# Editing a nanobody against a PepSY domain-containing protein

The starting design is a 118-residue nanobody (VHH) set against a PepSY domain-containing protein from Alphaproteobacteria. Every structure and outcome here is a computational prediction, not an assay result.

Target sequence: MRTLFAAAVVAALTLTAAPQAFASGVTLTPETEAAIRTKLTAEGYDVSKIKTEDGLYEAYVRTKDGKKQELFLDQTLTVVRTKTQN

Starting nanobody: EVQLVESGGGLVQPGGSLRLSCTASGMISRIILMGWYRQAPGNQRELAATILGGGTTLYADSVKGRFTISRDKNTVYLQMNSLKPEDTAVYYCHLIARDRSGKPGDYWGQGTQVTVSS

Predicted structure:
């Protein structure tokens, strides 16, 4: 008797990593996250979180004085805006 | 102690080329990035180019297509082609690295003058 091999085509869901920024801007990768974290730590910040926002990197930091800040970095890892949390 | 030794600056005519180099020495356990910042009179210091430890390159928009950054171990190079008067600046080697104990550090060279003038 003929056996039908039903090849179960497992559709490989290639999870394309969702853009970690808006379509025009920066992409957060393990390499860029490590670079930002190490840079800011060397500058004296205590870095808690790094994400993307509005085409920029956004780092949540605490200054040596204990102030909470959000630092926004462009694609060149340059701080272009600072927001102080009160 | 980590030290940066820069070379390659000078005076060139518009359209000319220069190649900058910078060697990092000392007790470095991991290079996170190396690159070049520049500062023209009256301006803030700005990134020109950087290369991350994994080889990713970052360029300012003003130099894309004209400048090329590369790295060989602890030496970073900046090939500057099609130079313009607005590229005139002091160029500073920049290093983010962890030292032997794993402590992050931010290091700068003394700077080298690049002048583009007819």
């Amino acid at each position: 008797m003929r056996t039908l091999f039903a090849a179960a085509v497992v559709a490989a869901l290639t999870l394309t990593a969702a853009p970690q920024a808006f379509a025009s801007g920066v992409t957060l990768t393990p390499e860029t996250e490590a670079a930002i974290r190490t840079k800011l730590t060397a500058e004296g910040y205590d870095v808690s979180k790094i994400k993307t926002e509005d085409g920029l990197y956004e780092a949540y930091v605490r200054t040596k004085d204990g102030k909470k800040q959000e630092l926004f970095l462009d694609q060149t890892l340059t701080v272009v805006r600072t927001k102080t949390q009160n | 102690e980590v030290q940066l030794v820069e070379s390659g600056g000078g005076l060139v005519q518009p359209g000319g080329s220069l190649r900058l180099s910078c060697t990092a020495s000392g007790m470095i356990s991991r290079i996170i990035l190396m690159g070049w910042y520049r500062q023209a009179p009256g301006n803030q210091r700005e990134l020109a180019a950087t290369i991350l430890g994994g080889g990713t390159t970052l360029y300012a928009d003003s130099v894309k297509g004209r400048f090329t950054i590369s790295r060989d171990k602890n030496t970073v190079y900046l090939q500057m082609n099609s130079l313009k008067p607005e590229d005139t600046a002091v160029y500073y080697c920049h290093l983010i690295a962890r030292d032997r104990s794993g402590k992050p550090g931010d290091y700068w060279g003394q700077g080298t003058q690049v002048t583009v003038s007819s």

Numbering is sequential along each chain, not an antibody scheme. The nanobody sits on a helical stretch of the target and a loop. In CDR1, I32 rests on target A35 and T38. In CDR2, L52 covers target E31 and A35, while T56 and the G54 backbone hydrogen-bond to E31. In CDR3, I96 meets target T38 and K39, P104 meets T41 and A42, and D106 lies near the like-charged E43. At the target's loop, framework L47 touches T76 and CDR2's L58 touches L77.

Each round edits the baseline, the best nanobody so far, and is compared with it.

## Round 1

Q: Is G53D+Y59S favourable or unfavourable for binding?

A: Unfavourable, by prediction. These CDR2 residues only graze the target, G53 at E31 and Y59 at T76, yet the variant has no reliable pose. Such light contacts do not explain the loss.

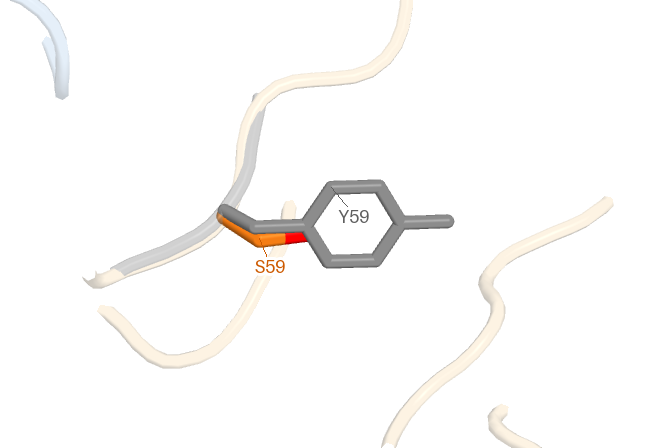
Y59S on the earlier pose, with the old side chain gray and the new one orange; target residues would be blue, but none is close enough. Here and below, any dashes link polar atoms that lie close in one sampled model; some don't hold up in repeat predictions, and the text doesn't count them.

## Round 2

Q: Does G53N+P104A undermine what the baseline does well?

A: Yes, predicted binding falls. G53 brushes target E31 and P104 lies against target T41 and A42; afterwards, the placement is uncertain. Alanine lacks proline's rigid ring, which may matter, though either edit could be responsible.

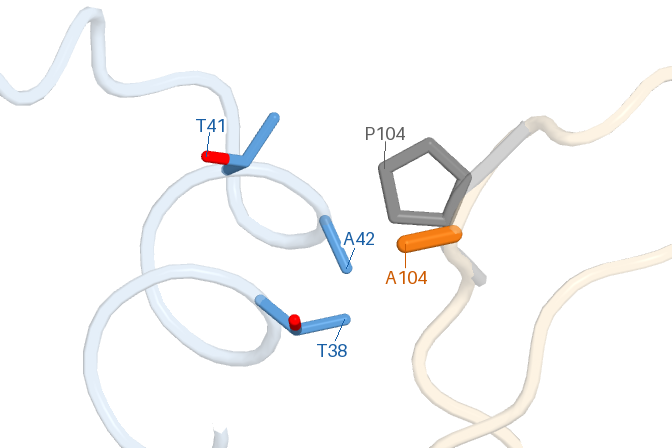
P104A on the earlier pose, with target T38, T41 and A42.

## Round 3

Q: Does the T56N+G105F variant hold the target more tightly?

A: Seemingly not; its predicted grip loosens greatly. No dependable pose emerges. Asparagine may not reproduce T56's hydrogen bond to target E31, or phenylalanine may crowd CDR3 where G105 skims target A42.

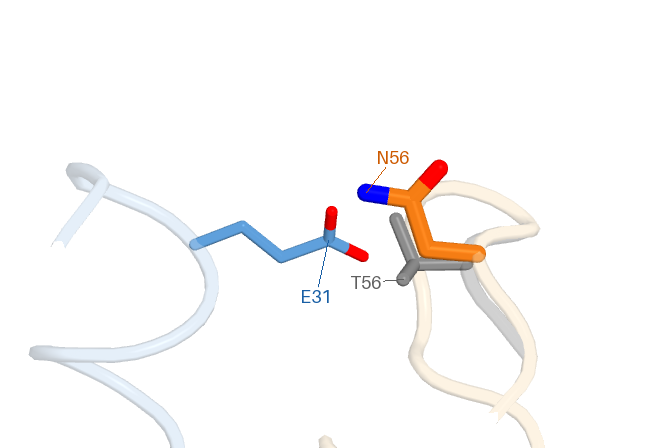
T56N on the earlier pose, with target E31.

## Round 4

Q: Does L52D+I96L make the binder less effective?

A: Yes, far less in the prediction. The variant cannot be placed with confidence. Aspartate puts a negative charge where L52 covers target E31 and A35, a plausible mismatch. Leucine also shifts the branching of a side chain fitted against target T38 and K39.

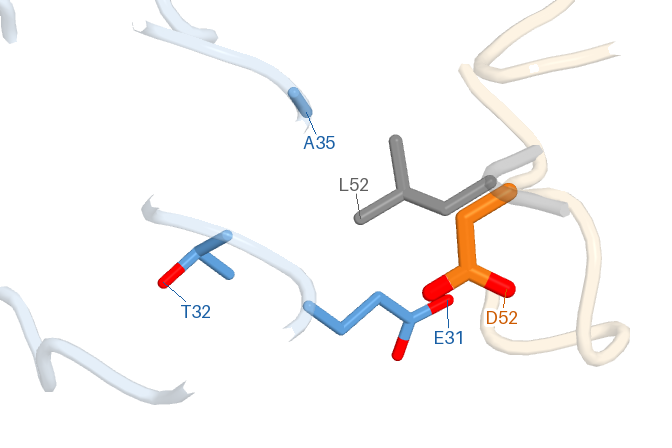
L52D on the earlier pose, with target E31, T32 and A35.

## Round 5

Q: Is G53D+D106E likely to harm binding?

A: No, a large benefit is predicted, and both edits enter the baseline. D53, like glycine, only grazes target E31. E106 remains near the like-charged target E43 but now packs against it, perhaps thanks to its extra methylene. P104 also gains contact with target T38. Neither edit can be credited alone.

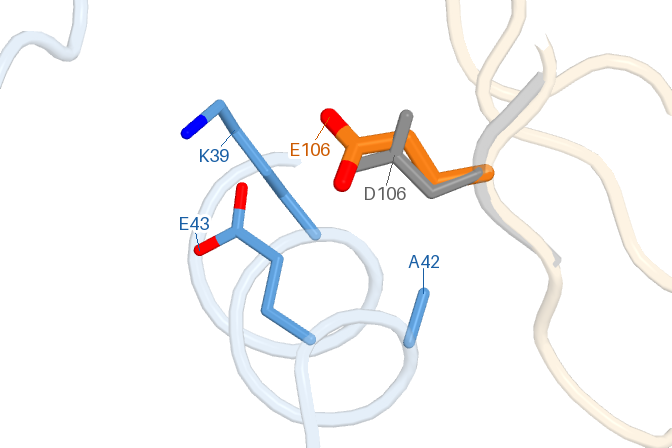
D106E, with target K39, A42 and E43.

## Round 6

Q: Is P104Q favourable or unfavourable?

A: Strongly unfavourable, as computed. Proline nestles against target T38, T41 and A42, whereas the glutamine variant finds no convincing pose. This lone edit suggests that the ring's compact shape or backbone restraint matters.

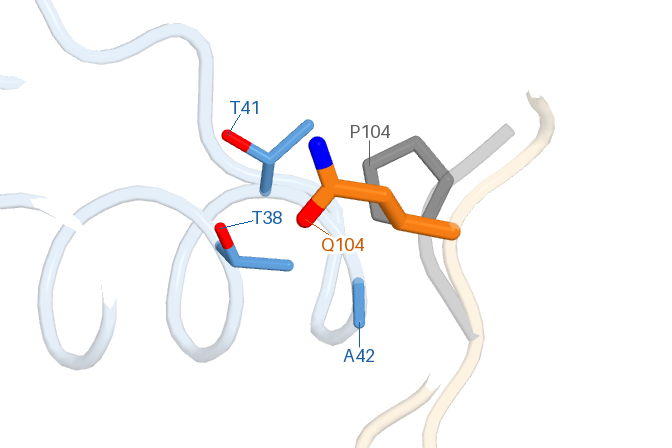
P104Q on the earlier pose, with target T38, T41 and A42.

## Round 7

Q: Does E106Q undermine the baseline?

A: No, it is predicted to keep pace, and E106 stays. Glutamine removes the like-charge pairing with target E43 but only brushes K39, A42 and E43. Reduced repulsion may offset the lost packing.

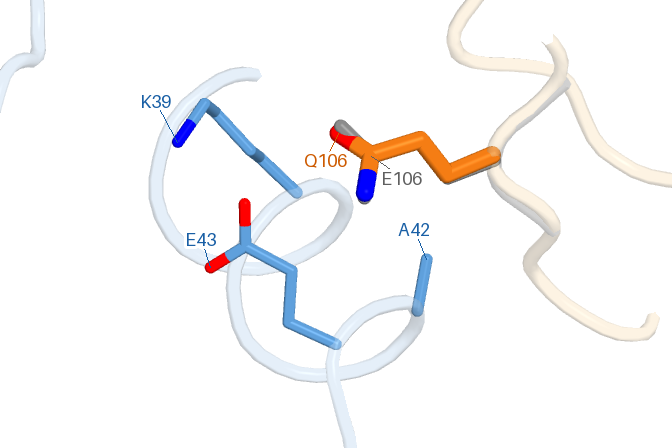
E106Q, with target K39, A42 and E43.

## Round 8

Q: Does the S29F+R98K variant hold on more tightly?

A: Seemingly yes, in the model, and both edits carry forward. In CDR3, K98 settles against target T38, which arginine barely reaches; the slimmer lysine may fit better. CDR1 position 29 makes no lasting target contact before or after, but an indirect contribution remains possible.

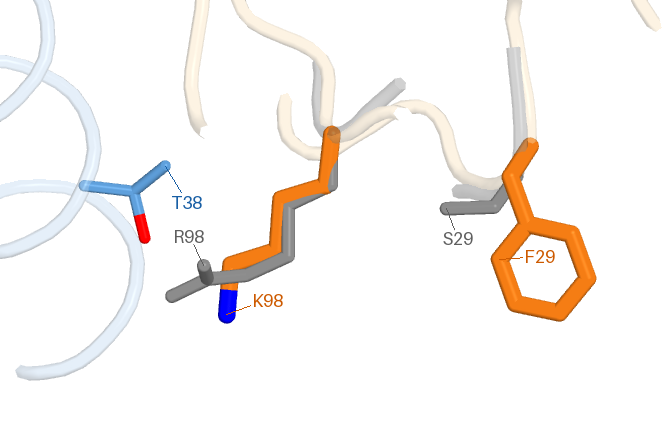
R98K and S29F, with target T38.

## Round 9

Q: Does I32M+E106Q make the binder less effective?

A: Yes, by prediction. M32 keeps target T38 but trades A35 for A34. Q106 again gives up packing on target E43, and binder D61 gains a hydrogen bond to target Q75. Since E106Q looks neutral in round 7, the likelier cost is replacing branched isoleucine with flexible methionine.

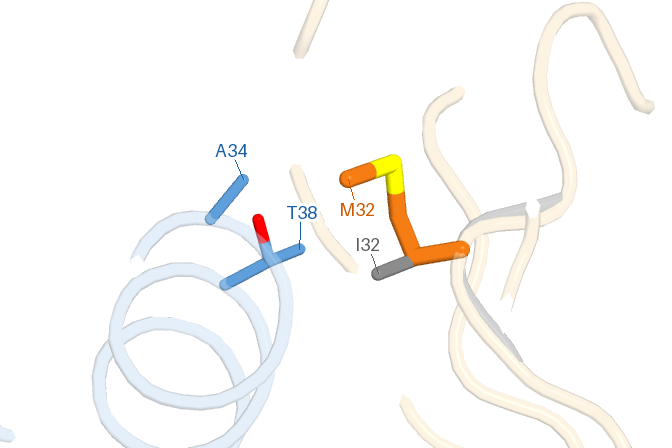
I32M, with the old binder laid onto the new pose, beside target A34 and T38.

## Round 10

Q: Is I32L+G54A likely to be harmful?

A: Yes, severe harm is predicted. The pose becomes uncertain. Leucine may fit target A35 and T38 less well than isoleucine, or alanine may strain the turn where G54's backbone bonds to target E31.

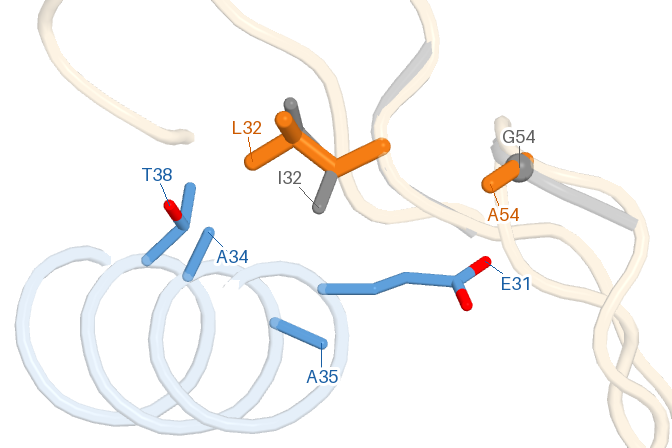
I32L and G54A on the earlier pose, with target E31, A34, A35 and T38.

## Round 11

Q: Is D53N+E106D favourable or unfavourable?

A: Very unfavourable, the model indicates. Position 53 still just touches target E31. The shorter D106 loses its packing on target E43 while keeping the like charge nearby. Together with rounds 5 and 7, this suggests that length helps at 106, although D53N may share the cost.

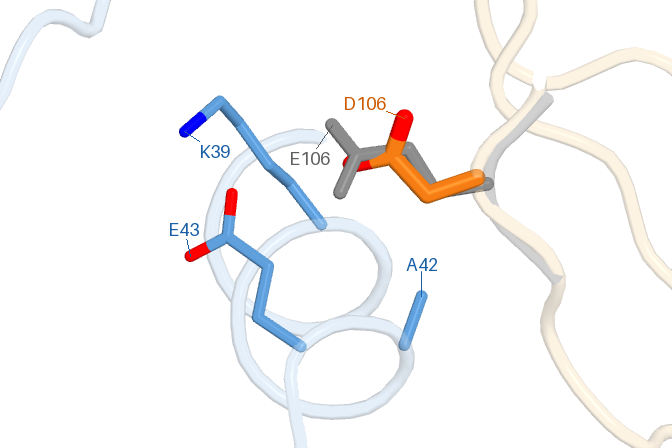
E106D, with target K39, A42 and E43.

## Round 12

Q: Does T56I+P104L undermine the baseline?

A: Yes, predicted binding drops steeply. No trustworthy pose remains. T56 bonds to target E31 through both backbone and side chain, and isoleucine has no hydroxyl to offer. Leucine also replaces the proline ring against target T41 and A42, so both edits are suspects.

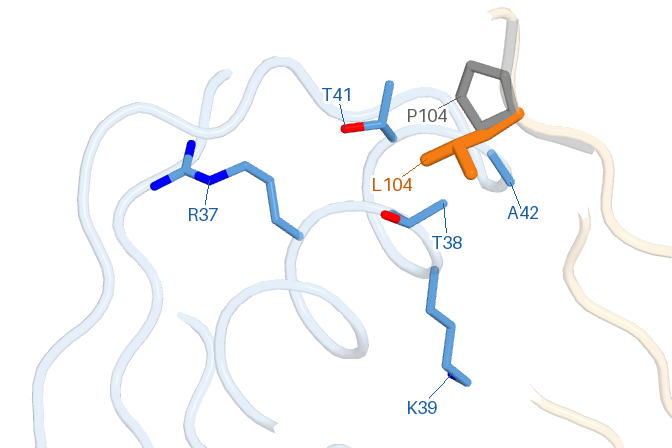
P104L on the earlier pose, with target R37, T38, K39, T41 and A42.

## Round 13

Q: Does the L52R variant hold on more tightly?

A: Seemingly not; its modelled grip is far weaker. L52 lies across target E31, T32 and A35, and with arginine the placement is unresolved. Although its charge complements E31, this spot probably needs a moderately sized nonpolar side chain, consistent with round 4.

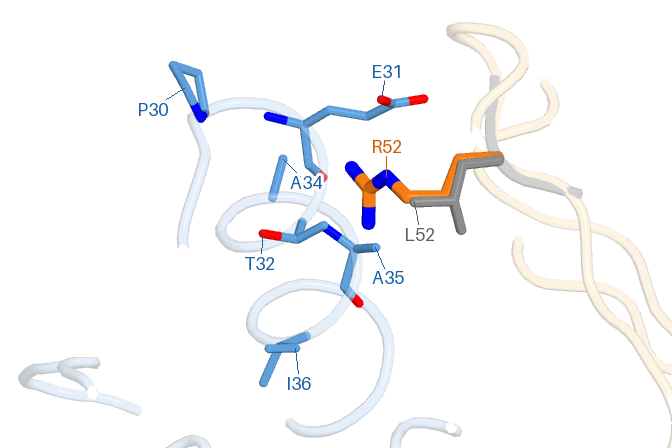
L52R on the earlier pose, with target P30, E31, T32, A34, A35 and I36.

## Round 14

Q: Does L58I make the binder less effective?

A: No, it is predicted to be more effective and joins the baseline. Leucine packs only against target L77, while isoleucine engages Q75, T76 and L77. Branching nearer the backbone appears to suit this target loop.

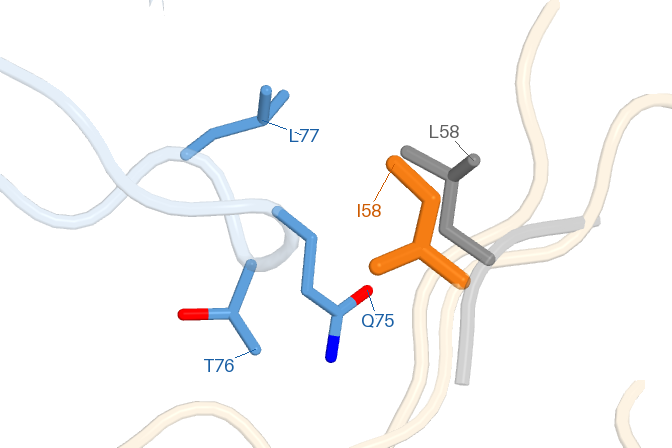
L58I, with target Q75, T76 and L77.

## Round 15

Q: Is L33I+I96E likely to be harmful?

A: Yes, very harmful by prediction. The variant lacks a credible pose. CDR1's L33 only skims target A35 and L77, whereas I96 presses on target T38 and K39. Glutamate could pair with that lysine, but losing nonpolar packing may cost more. L33I could also contribute.

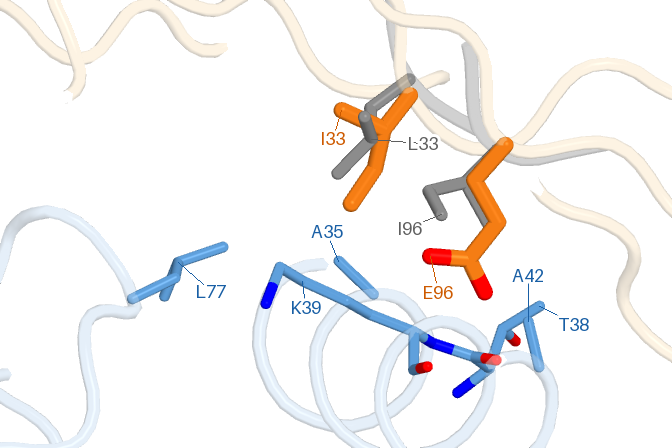
I96E and L33I on the earlier pose, with target A35, T38, K39, A42 and L77.

## Round 16

Q: Is K98W+P104V favourable or unfavourable?

A: Unfavourable, as modelled. Bulky W98 only brushes target T38, where lysine packs. V104 keeps target T41 and A42 and adds T38, but lacks proline's backbone restraint. Either change may outweigh that added contact.

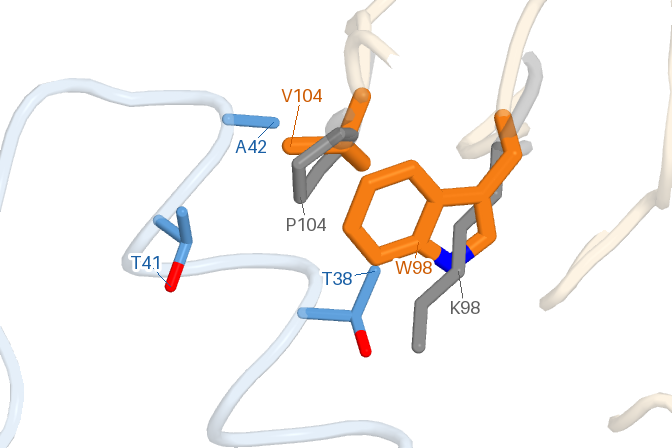
P104V and K98W, with target T38, T41 and A42.

## The final design

The best design comes from round 14 and carries S29F+G53D+L58I+R98K+D106E. Its interface is modelled with confidence, and it is predicted to bind far better than the start.

Final nanobody: EVQLVESGGGLVQPGGSLRLSCTASGMIFRIILMGWYRQAPGNQRELAATILDGGTTIYADSVKGRFTISRDKNTVYLQMNSLKPEDTAVYYCHLIAKDRSGKPGEYWGQGTQVTVSS

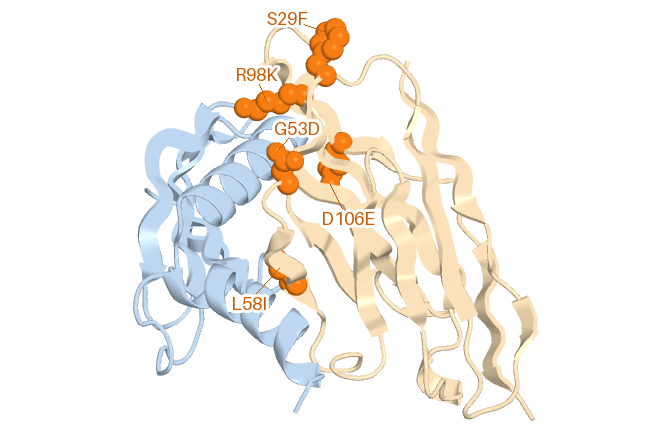
The final complex, target pale blue and binder pale orange, with side chains that differ from the start as orange spheres.

## What this target wants

Along the target's helical stretch, the predictions favour closely fitted nonpolar side chains: binder I32 on A35 and T38, L52 on E31, T32 and A35, I96 on T38 and K39, and P104 on T41 and A42. Target E31 takes hydrogen bonds from the binder's T56 hydroxyl and the backbone of G54, G55 and T56. At the target's Q75–L77 loop, isoleucine is preferred to leucine at binder position 58, supported by L47 packing and a Y59 backbone hydrogen bond.

The predictions also favour binder K98 against target T38, and glutamate or glutamine over aspartate at 106 beside target E43. The gains with K98 and E106 come alongside F29 and D53 respectively, so credit remains shared.

Avoid charge at binder position 52 and replacing P104, where single edits give the clearest predicted losses. Paired edits also counsel against disturbing binder I32, G54, T56 or I96.